# Seventeen mutation trials on an antibody Fv against a Lactonifactor HTH-domain regulator

Target, a transcriptional regulator containing an XRE-family HTH domain, from Lactonifactor: MDFQTNLRCLRKAKGLTQQEMADIFNLQRQSYCNYENGHRMPPMDLLVAMADFFSVSLDVLVRGTVALEDQHNPTLPVLTRETIYILTAYQKLPPSTRKELIDYLTFKLERLSD

Starting antibody Fv, with binder residues prefixed H: or L: and numbered sequentially along each chain: VH: EVQLVESGGGLVQPGGSLRLSCAASGFTLSDNGMSWVRQAPGKGLEWVSVILGSGLIGYADSVKGRFTISRHNSKNTLYLQMNSLRAEDTAVYYCARLNLDDSVWGQGTTVTVSS VL: DIVMTQSPSFLSASVGDRVTITCRASQGIRFWLAWYQQKPGKAPKLLIYAASNLQSGVPSRFSGSGSGTEFTLTISSLQPEDFATYYCQQHYDPLSLTFGQGTKLEIK

Folding the sequences together gives this model.
Amino acid sequence: MDFQTNLRCLRKAKGLTQQEMADIFNLQRQSYCNYENGHRMPPMDLLVAMADFFSVSLDVLVRGTVALEDQHNPTLPVLTRETIYILTAYQKLPPSTRKELIDYLTFKLERLSD
Amino acid sequence: EVQLVESGGGLVQPGGSLRLSCAASGFTLSDNGMSWVRQAPGKGLEWVSVILGSGLIGYADSVKGRFTISRHNSKNTLYLQMNSLRAEDTAVYYCARLNLDDSVWGQGTTVTVSS
Amino acid sequence: DIVMTQSPSFLSASVGDRVTITCRASQGIRFWLAWYQQKPGKAPKLLIYAASNLQSGVPSRFSGSGSGTEFTLTISSLQPEDFATYYCQQHYDPLSLTFGQGTKLEIK
Repeated sequence: MDFQTNLRCLRKAKGLTQQEMADIFNLQRQSYCNYENGHRMPPMDLLVAMADFFSVSLDVLVRGTVALEDQHNPTLPVLTRETIYILTAYQKLPPSTRKELIDYLTFKLERLSD
Repeated sequence: EVQLVESGGGLVQPGGSLRLSCAASGFTLSDNGMSWVRQAPGKGLEWVSVILGSGLIGYADSVKGRFTISRHNSKNTLYLQMNSLRAEDTAVYYCARLNLDDSVWGQGTTVTVSS
Repeated sequence: DIVMTQSPSFLSASVGDRVTITCRASQGIRFWLAWYQQKPGKAPKLLIYAASNLQSGVPSRFSGSGSGTEFTLTISSLQPEDFATYYCQQHYDPLSLTFGQGTKLEIK
């Protein structure tokens, strides 16, 4: 998910209008709208202020990623929205369908060495 | 071109009232926080009041209860109603748009409160 | 209201000098601080926004630093046109946009 979509979602989750966001950050309404429409990226100081306001990391705000912190398994990969979707979808599949998917993936991986 | 033009200043007796106007051009006034800032002769800048685009209003402690900020959106005009005026309210009053990375100021209008 | 206190109130300096003006906030305002320059009979002019960002058209001899409660404006080599009054202004609270009392910079 991109920054402008993340920003819009976070604003709507707080029940705020674009004008209210502009007021909070002392912006012209159109300047804020341009951030949500993808016409401009905010400067770093403003990005930090937005992240603080929403109580999210800059990474969540800008890229929509979720960092997994593991106290007992430091080798786990950082989960992304794509990775979460893949894992969630896989868990919903019937066992026979899971096997077909694994067999297909195995086939594709074996073809890379040809 | 972005401009702010204040009017309505003048001489008034203590306890009197005066209404300042600020005409905005080149931008939509109600999309922005708009402020009044004053400067007494030979003194520093003093923020007086703000009306946010959302309609929320703030006042400096020195003017609370005596001054009322307002706007007329279709006229693109900001107002300051000043009541119960005191000698210490004597100043040049600026209309200003004080954004994060930009500011727009009018030329100021002079209010003199004197017997 | 957040009280902004500038130091010094008056500063006498010569062309070519390096000058520093400080501004202290009565509470943490992070980076929500602006510096303004005002010459007699003129409206204030924005120099620095968000504590350290130089406004377009402002000479590079001006710089700002600080965060939290303490901020500085520095002019690295004073020019004749820099003799003016300087104000800090916080906008951390969007409903109370208070200014410092000002620093008048005069020719020595």

Every structure and every binding call below was computed; none was measured at the bench.

## 1. L:H91L

L:H91, in CDR-L3 of the starting design, only grazed the target's N26. The mutation put leucine there. Predicted outcome: a large gain of affinity, so L:L91 was carried forward. In the new model L:L91 packed against target N26 and made a hydrogen bond to it through its own backbone. Nearby, L:R30 now rested on A49, L:F31 on L46, and the L:W32 side chain hydrogen-bonded to the backbone of F25. The likely reason is that a greasy side chain suits this packed spot better than a polar imidazole.

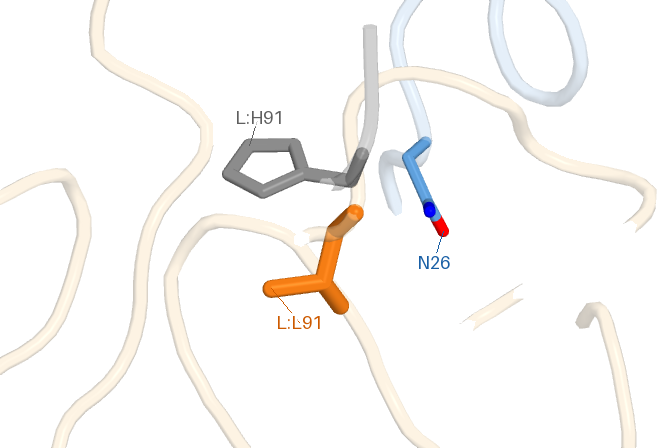
Close-up of L:H91L beside target N26, with the old side chain gray, the new one orange and the target blue. The close-ups each come from a single predicted structure, whose polar contacts are dashed; a bond that most other predictions lack is treated as absent in the text.

## 2. L:N53S

In the parent sequence, now carrying L:L91, L:N53 of CDR-L2 had no lasting contact with the target. The mutation shortened it to serine. Set against the parent sequence, the variant was predicted to be the superior binder, and L:S53 was kept. Serine made no lasting contact either. The one change was remote: the side chain of H:R97 now hydrogen-bonded to target Q28. The contacts at position 53 do not explain the gain.

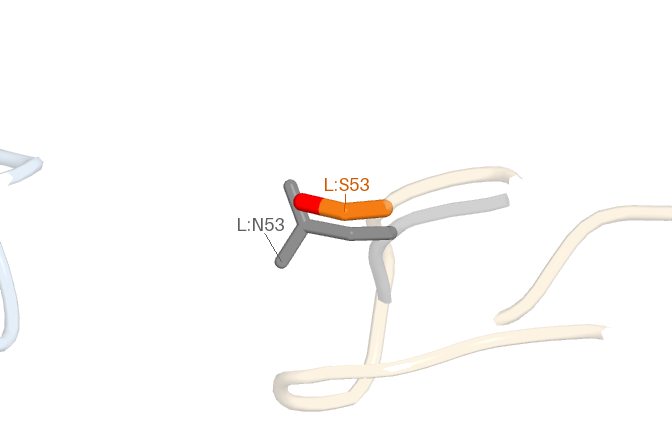
Close-up of L:N53S, where no target residue lies near enough to be drawn.

## 3. H:L56G/L:R30K

Two mutations came together. H:L56, in CDR-H2, had no steady contact with the target. L:R30, in CDR-L1, formed a salt bridge with target D52 and packed against A49. The takeaway for the pair: binding was predicted to deteriorate, and neither mutation was kept. L:K30 preserved the salt bridge but lost the packing on A49, while L:F31 and L:W32 both came away from L46. Lysine carries the same charge as arginine but lacks its broad, flat end group, which may be why the packing went. The pairing leaves the blame unassigned.

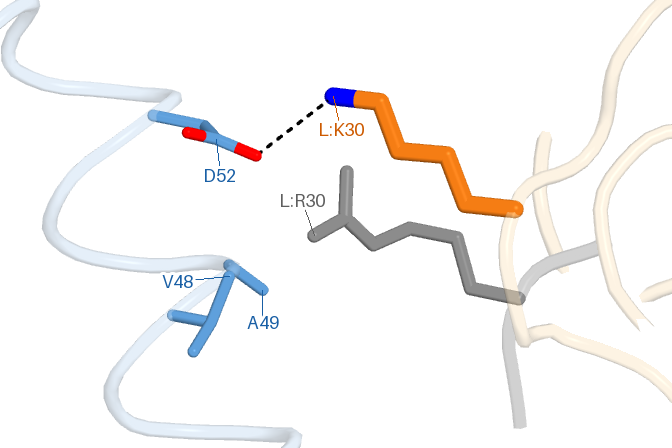
Close-up of L:R30K with target V48, A49 and D52.

## 4. H:N99S/L:W32Q

H:N99, in CDR-H3, packed against target Q28. L:W32, in CDR-L1, lay against F25, L46 and A49, and its side chain hydrogen-bonded to the backbone of F25. Incorporating both mutations was predicted to reduce affinity by a large margin, so the parent sequence stood. H:S99 kept only slight contact with N26 and Q28, and L:Q32 kept no steady contact at all. Glutamine is a poor stand-in for a large aromatic ring on a greasy surface, a plausible cause, though the trial could not separate the two mutations.

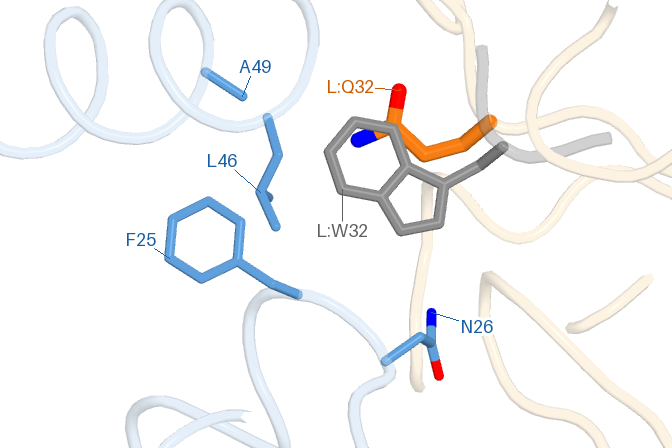
Close-up of L:W32Q with target F25, N26, L46 and A49.

## 5. H:L98S

H:L98, in CDR-H3, made only slight contact with target N26. Serine took its place. Predicted outcome: a large loss of affinity, and the mutation was dropped. H:S98 touched N26 as lightly as leucine had. The visible damage was next door, where H:R97 lost both its packing and its hydrogen bond to Q28, although L:P94 gained packing on N26. Leucine may have helped hold the loop in shape through its greasy bulk, but the contacts only hint at this.

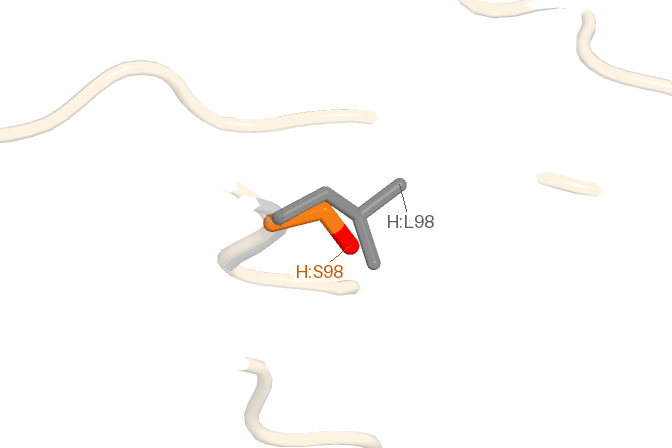
Close-up of H:L98S, where no target residue lies near enough to be drawn.

## 6. H:L56G/L:D93N

This trial paired glycine at H:56, in CDR-H2, with asparagine at L:93, in CDR-L3. Neither H:L56 nor L:D93 had a steady contact with the target. Set against the parent sequence, the double variant was predicted to be superior, and both mutations were carried forward. Neither new residue reached the target, and the H:R97 hydrogen bond to Q28 was lost, although its packing there remained. The contacts do not account for the gain, and neither mutation can claim it alone.

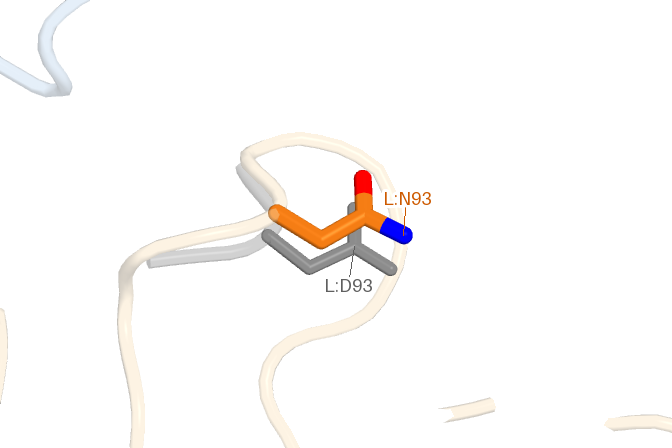
Close-up of L:D93N, where no target residue lies near enough to be drawn.

## 7. H:S30Y/H:G53N

H:S30, in CDR-H1, brushed target Q19. H:G53, in CDR-H2, made a hydrogen bond to D23 through its backbone. The takeaway for this pair: binding was predicted to deteriorate badly, and the parent sequence stayed. H:Y30 had no steady contact. H:N53 kept the backbone hydrogen bond, added one from its side chain to D23, and packed against Q19 and D23. H:D31 also gained a salt bridge with R29. More contacts accompanied a much poorer result, which the contacts themselves cannot explain.

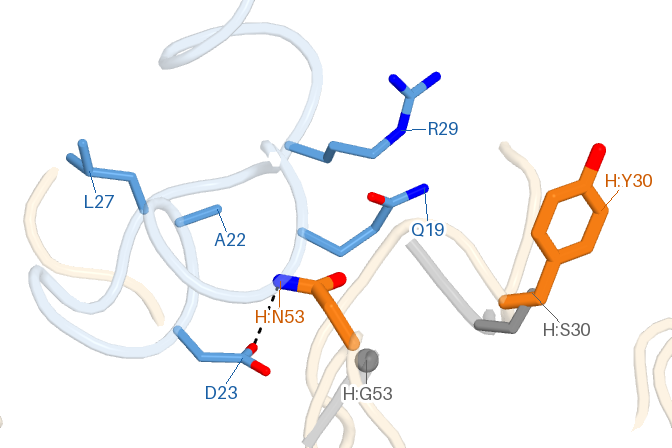
Close-up of H:S30Y and H:G53N with target Q19, A22, D23, L27 and R29.

## 8. L:F31W

L:F31, in CDR-L1, packed against target D45 and L46. The mutation exchanged one aromatic residue for a larger one. Incorporating it was predicted to reduce affinity strongly, and it was not kept. L:W31 held the same packing and added a side-chain hydrogen bond to the backbone of D45. Its neighbors suffered: L:R30 left A49, and L:W32 lost both its hydrogen bond to F25 and its packing on L46. The extra bulk probably disturbed them.

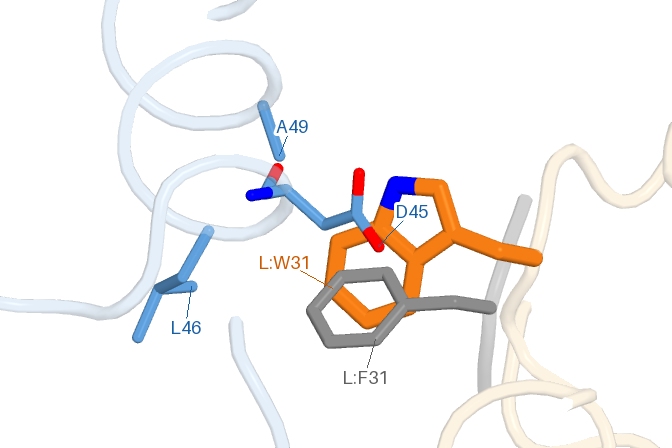
Close-up of L:F31W with target D45, L46 and A49.

## 9. H:G53Y/H:R97T

H:G53 held its backbone hydrogen bond to target D23, and H:R97, in CDR-H3, packed against Q28. Tyrosine and threonine replaced them. Predicted outcome: a large loss of affinity, with neither mutation retained. The model could not place this variant on the target reliably, so there are no new contacts to read. A bulky ring where glycine had sat may have crowded the surface, but the pair cannot be untangled.

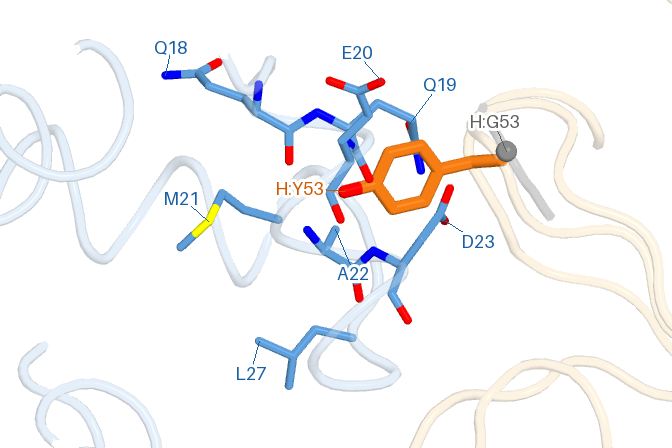
H:G53Y laid onto the earlier design's pose, near target Q18, Q19, E20, M21, A22, D23 and L27.

## 10. H:S54R/H:L100I

H:S54, in CDR-H2, hydrogen-bonded to target D23 through both backbone and side chain. H:L100, in CDR-H3, shared a backbone-to-backbone hydrogen bond with N26 and packed against L27. Set against the parent sequence, the double variant was predicted to be far inferior, and it was set aside. Again no trustworthy placement emerged. Arginine's charge should attract D23, so its much greater size is the likelier problem at H:54, though H:L100I may have contributed.

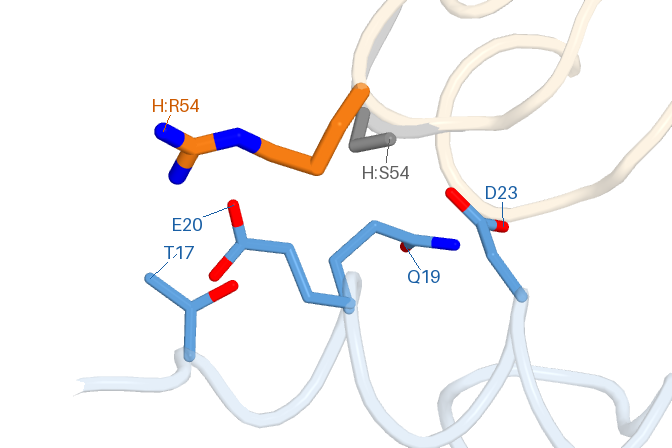
Close-up of H:S54R with target T17, Q19, E20 and D23.

## 11. L:L91N

L:L91 packed against target N26 and hydrogen-bonded to it through its backbone. Asparagine was tried in its place. The takeaway for L:L91N: binding was predicted to deteriorate sharply, and leucine stayed. L:N91 kept the backbone hydrogen bond but lost the packing, and L:W32 lost its hydrogen bond to the backbone of F25. H:L100 gained packing on N26. The likely lesson is that the backbone bond is not enough here without a greasy side chain.

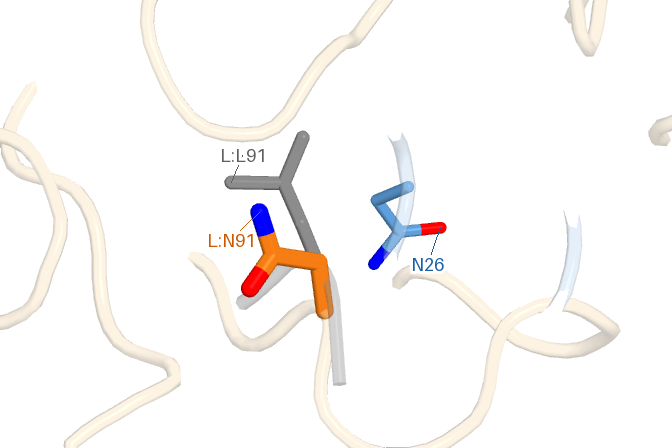
Close-up of L:L91N with target N26.

## 12. L:W32L

This trial changed L:W32 alone, removing the residue that packed against target F25, L46 and A49 and hydrogen-bonded to the backbone of F25. Incorporating leucine was predicted to reduce affinity by a large margin, so tryptophan was retained. L:L32 had no steady contact with the target. L:R30 also left A49 and L:F31 left L46, while H:N99 gained a side-chain hydrogen bond to the backbone of N26. Leucine is greasy but smaller, and it cannot hydrogen-bond through its side chain, which probably explains the loss.

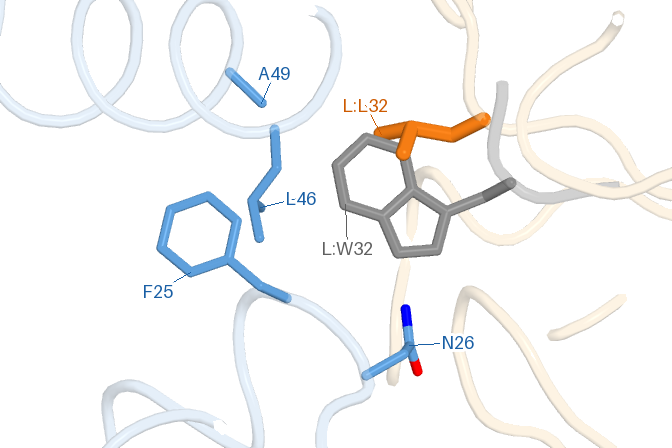
Close-up of L:W32L with target F25, N26, L46 and A49.

## 13. L:F31L

Here L:F31, packed against target D45 and L46, became leucine. Predicted outcome: a large loss of affinity, and the mutation was rejected. L:L31 still packed against D45 but no longer against L46. Losing the aromatic ring probably left too little surface to cover both residues.

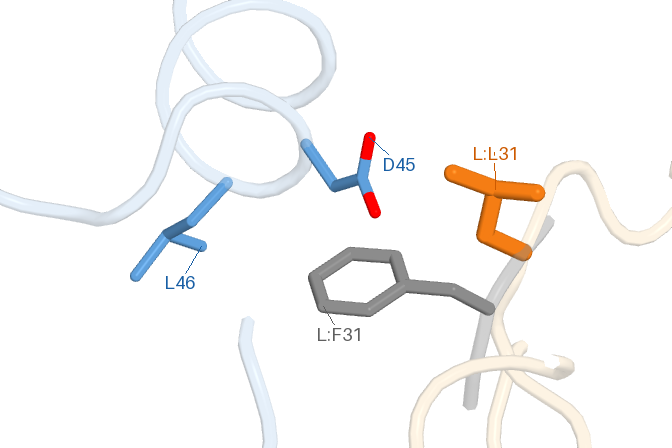
Close-up of L:F31L with target D45 and L46.

## 14. H:G53Y/H:S54H

Both mutations fell in CDR-H2, where H:G53 and H:S54 hydrogen-bonded to target D23, the serine through its side chain as well as its backbone. Set against the parent sequence, the variant was predicted to be far inferior, and neither change was kept. The model gave no dependable placement, so the new contacts are unknown. Two larger side chains side by side may have been too much for a close-fitting turn.

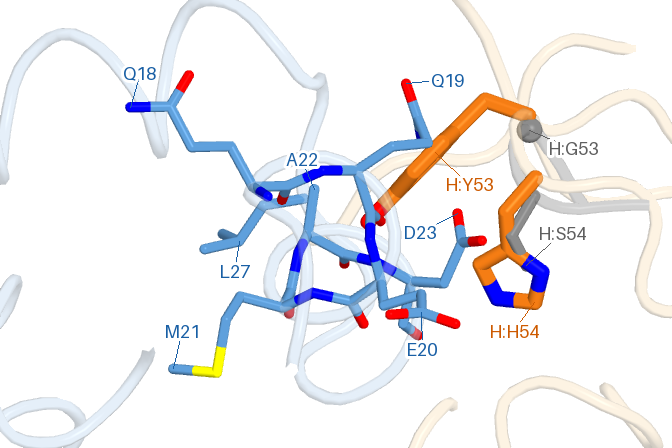
H:G53Y and H:S54H laid onto the earlier design's pose, near target Q18, Q19, E20, M21, A22, D23 and L27.

## 15. H:D31G/H:L100F

H:D31, in CDR-H1, packed against target R29 and shared a backbone-to-backbone hydrogen bond with it. H:L100 bonded likewise to N26 and packed against L27. The takeaway for the pair: binding was predicted to deteriorate greatly, and the parent sequence stood. Both backbone bonds survived. H:G31 lost the packing on R29, and H:F100 packed against N26 and L46 instead of L27. L:W32 also lost its hydrogen bond to F25. Glycine gives up a negative charge facing arginine, one possible cause, but the larger phenylalanine may be another.

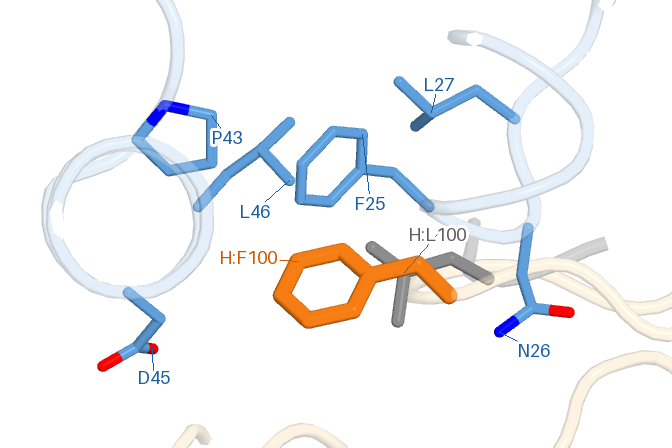
Close-up of H:L100F with target F25, N26, L27, P43, D45 and L46.

## 16. H:R97A

H:R97 packed against target Q28, and this trial cut it back to alanine. Incorporating the mutation was predicted to reduce affinity, plainly though not drastically, so arginine stayed. H:A97 had no steady contact with the target. The short side chain probably cannot reach Q28.

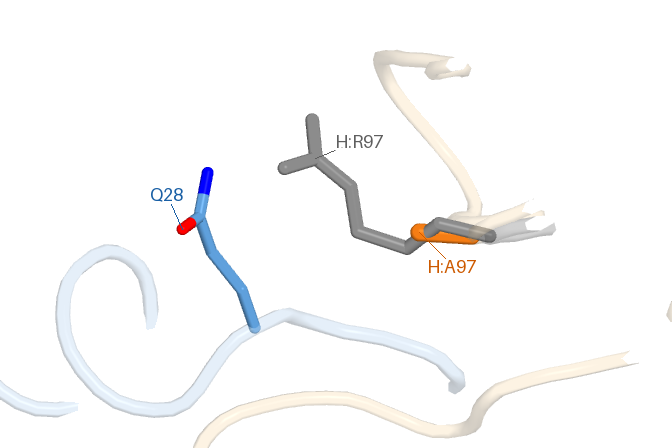
Close-up of H:R97A with target Q28.

## 17. H:N32T

H:N32, in CDR-H1, lightly touched target Q19 and Q28. Threonine replaced it. Predicted outcome: no change in affinity, so the parent sequence was left as it was. H:T32 packed against Q28, and H:D31 gained a salt bridge with R29, yet neither brought a predicted benefit. Both residues are small and polar, which may be why the swap was neutral.

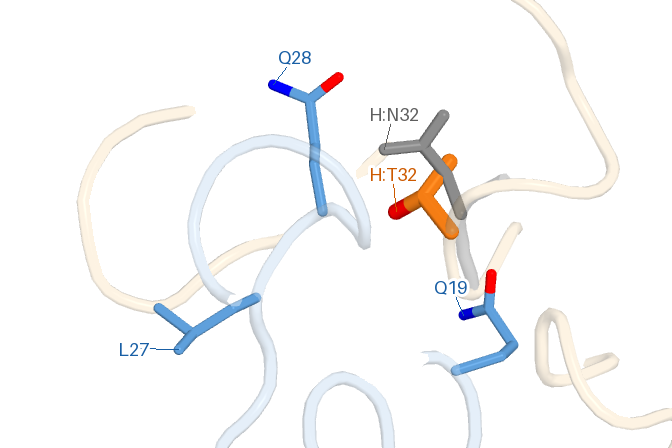
Close-up of H:N32T with target Q19, L27 and Q28.

## The final design

The best design was the one from trial 6, carrying L:H91L, L:N53S, H:L56G and L:D93N. It was predicted to bind far better than the starting Fv.

Final sequence: VH: EVQLVESGGGLVQPGGSLRLSCAASGFTLSDNGMSWVRQAPGKGLEWVSVILGSGGIGYADSVKGRFTISRHNSKNTLYLQMNSLRAEDTAVYYCARLNLDDSVWGQGTTVTVSS VL: DIVMTQSPSFLSASVGDRVTITCRASQGIRFWLAWYQQKPGKAPKLLIYAASSLQSGVPSRFSGSGSGTEFTLTISSLQPEDFATYYCQQLYNPLSLTFGQGTKLEIK

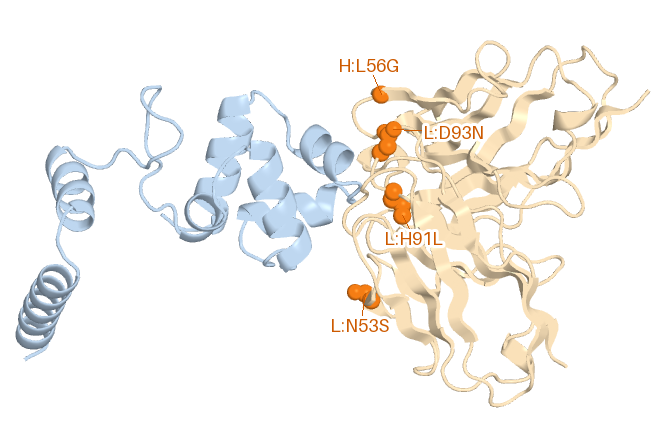
The whole final complex, target pale blue and binder pale orange, with the side chains that differ from the start as orange spheres.

## What this target wants from a binder

The predictions favor a light chain that presents greasy and aromatic side chains to the target's F25, N26, L46 and A49. L:91 wants leucine; histidine and asparagine both ranked far lower. L:32 wants tryptophan, since leucine alone failed and glutamine failed in a pair. L:31 wants phenylalanine: tryptophan and leucine each fared much worse. At L:30, arginine pairs with D52 and covers A49. Lysine looked weaker, but only alongside H:L56G, which also appeared in a winning pair.

On the heavy chain, the predictions favor small residues at H:53 and H:54, against D23. Every larger replacement there lost heavily, though always with a second mutation. H:R97 should stay long enough to reach Q28, and H:L98 should stay greasy despite its slight contact. Leucine at H:100 and aspartate at H:31, facing R29, are best left alone, though both were tested only in pairs. H:32 tolerated threonine.

The gains involving H:56, L:53 and L:93 came without direct contacts, so they offer no clear chemical rule. What to avoid is bulk in the tight CDR-H2 turn, polar substitutes in the greasy light-chain patch, and the assumption that more contacts mean better binding: H:S30Y/H:G53N and L:F31W both added hydrogen bonds and were still predicted to be much worse.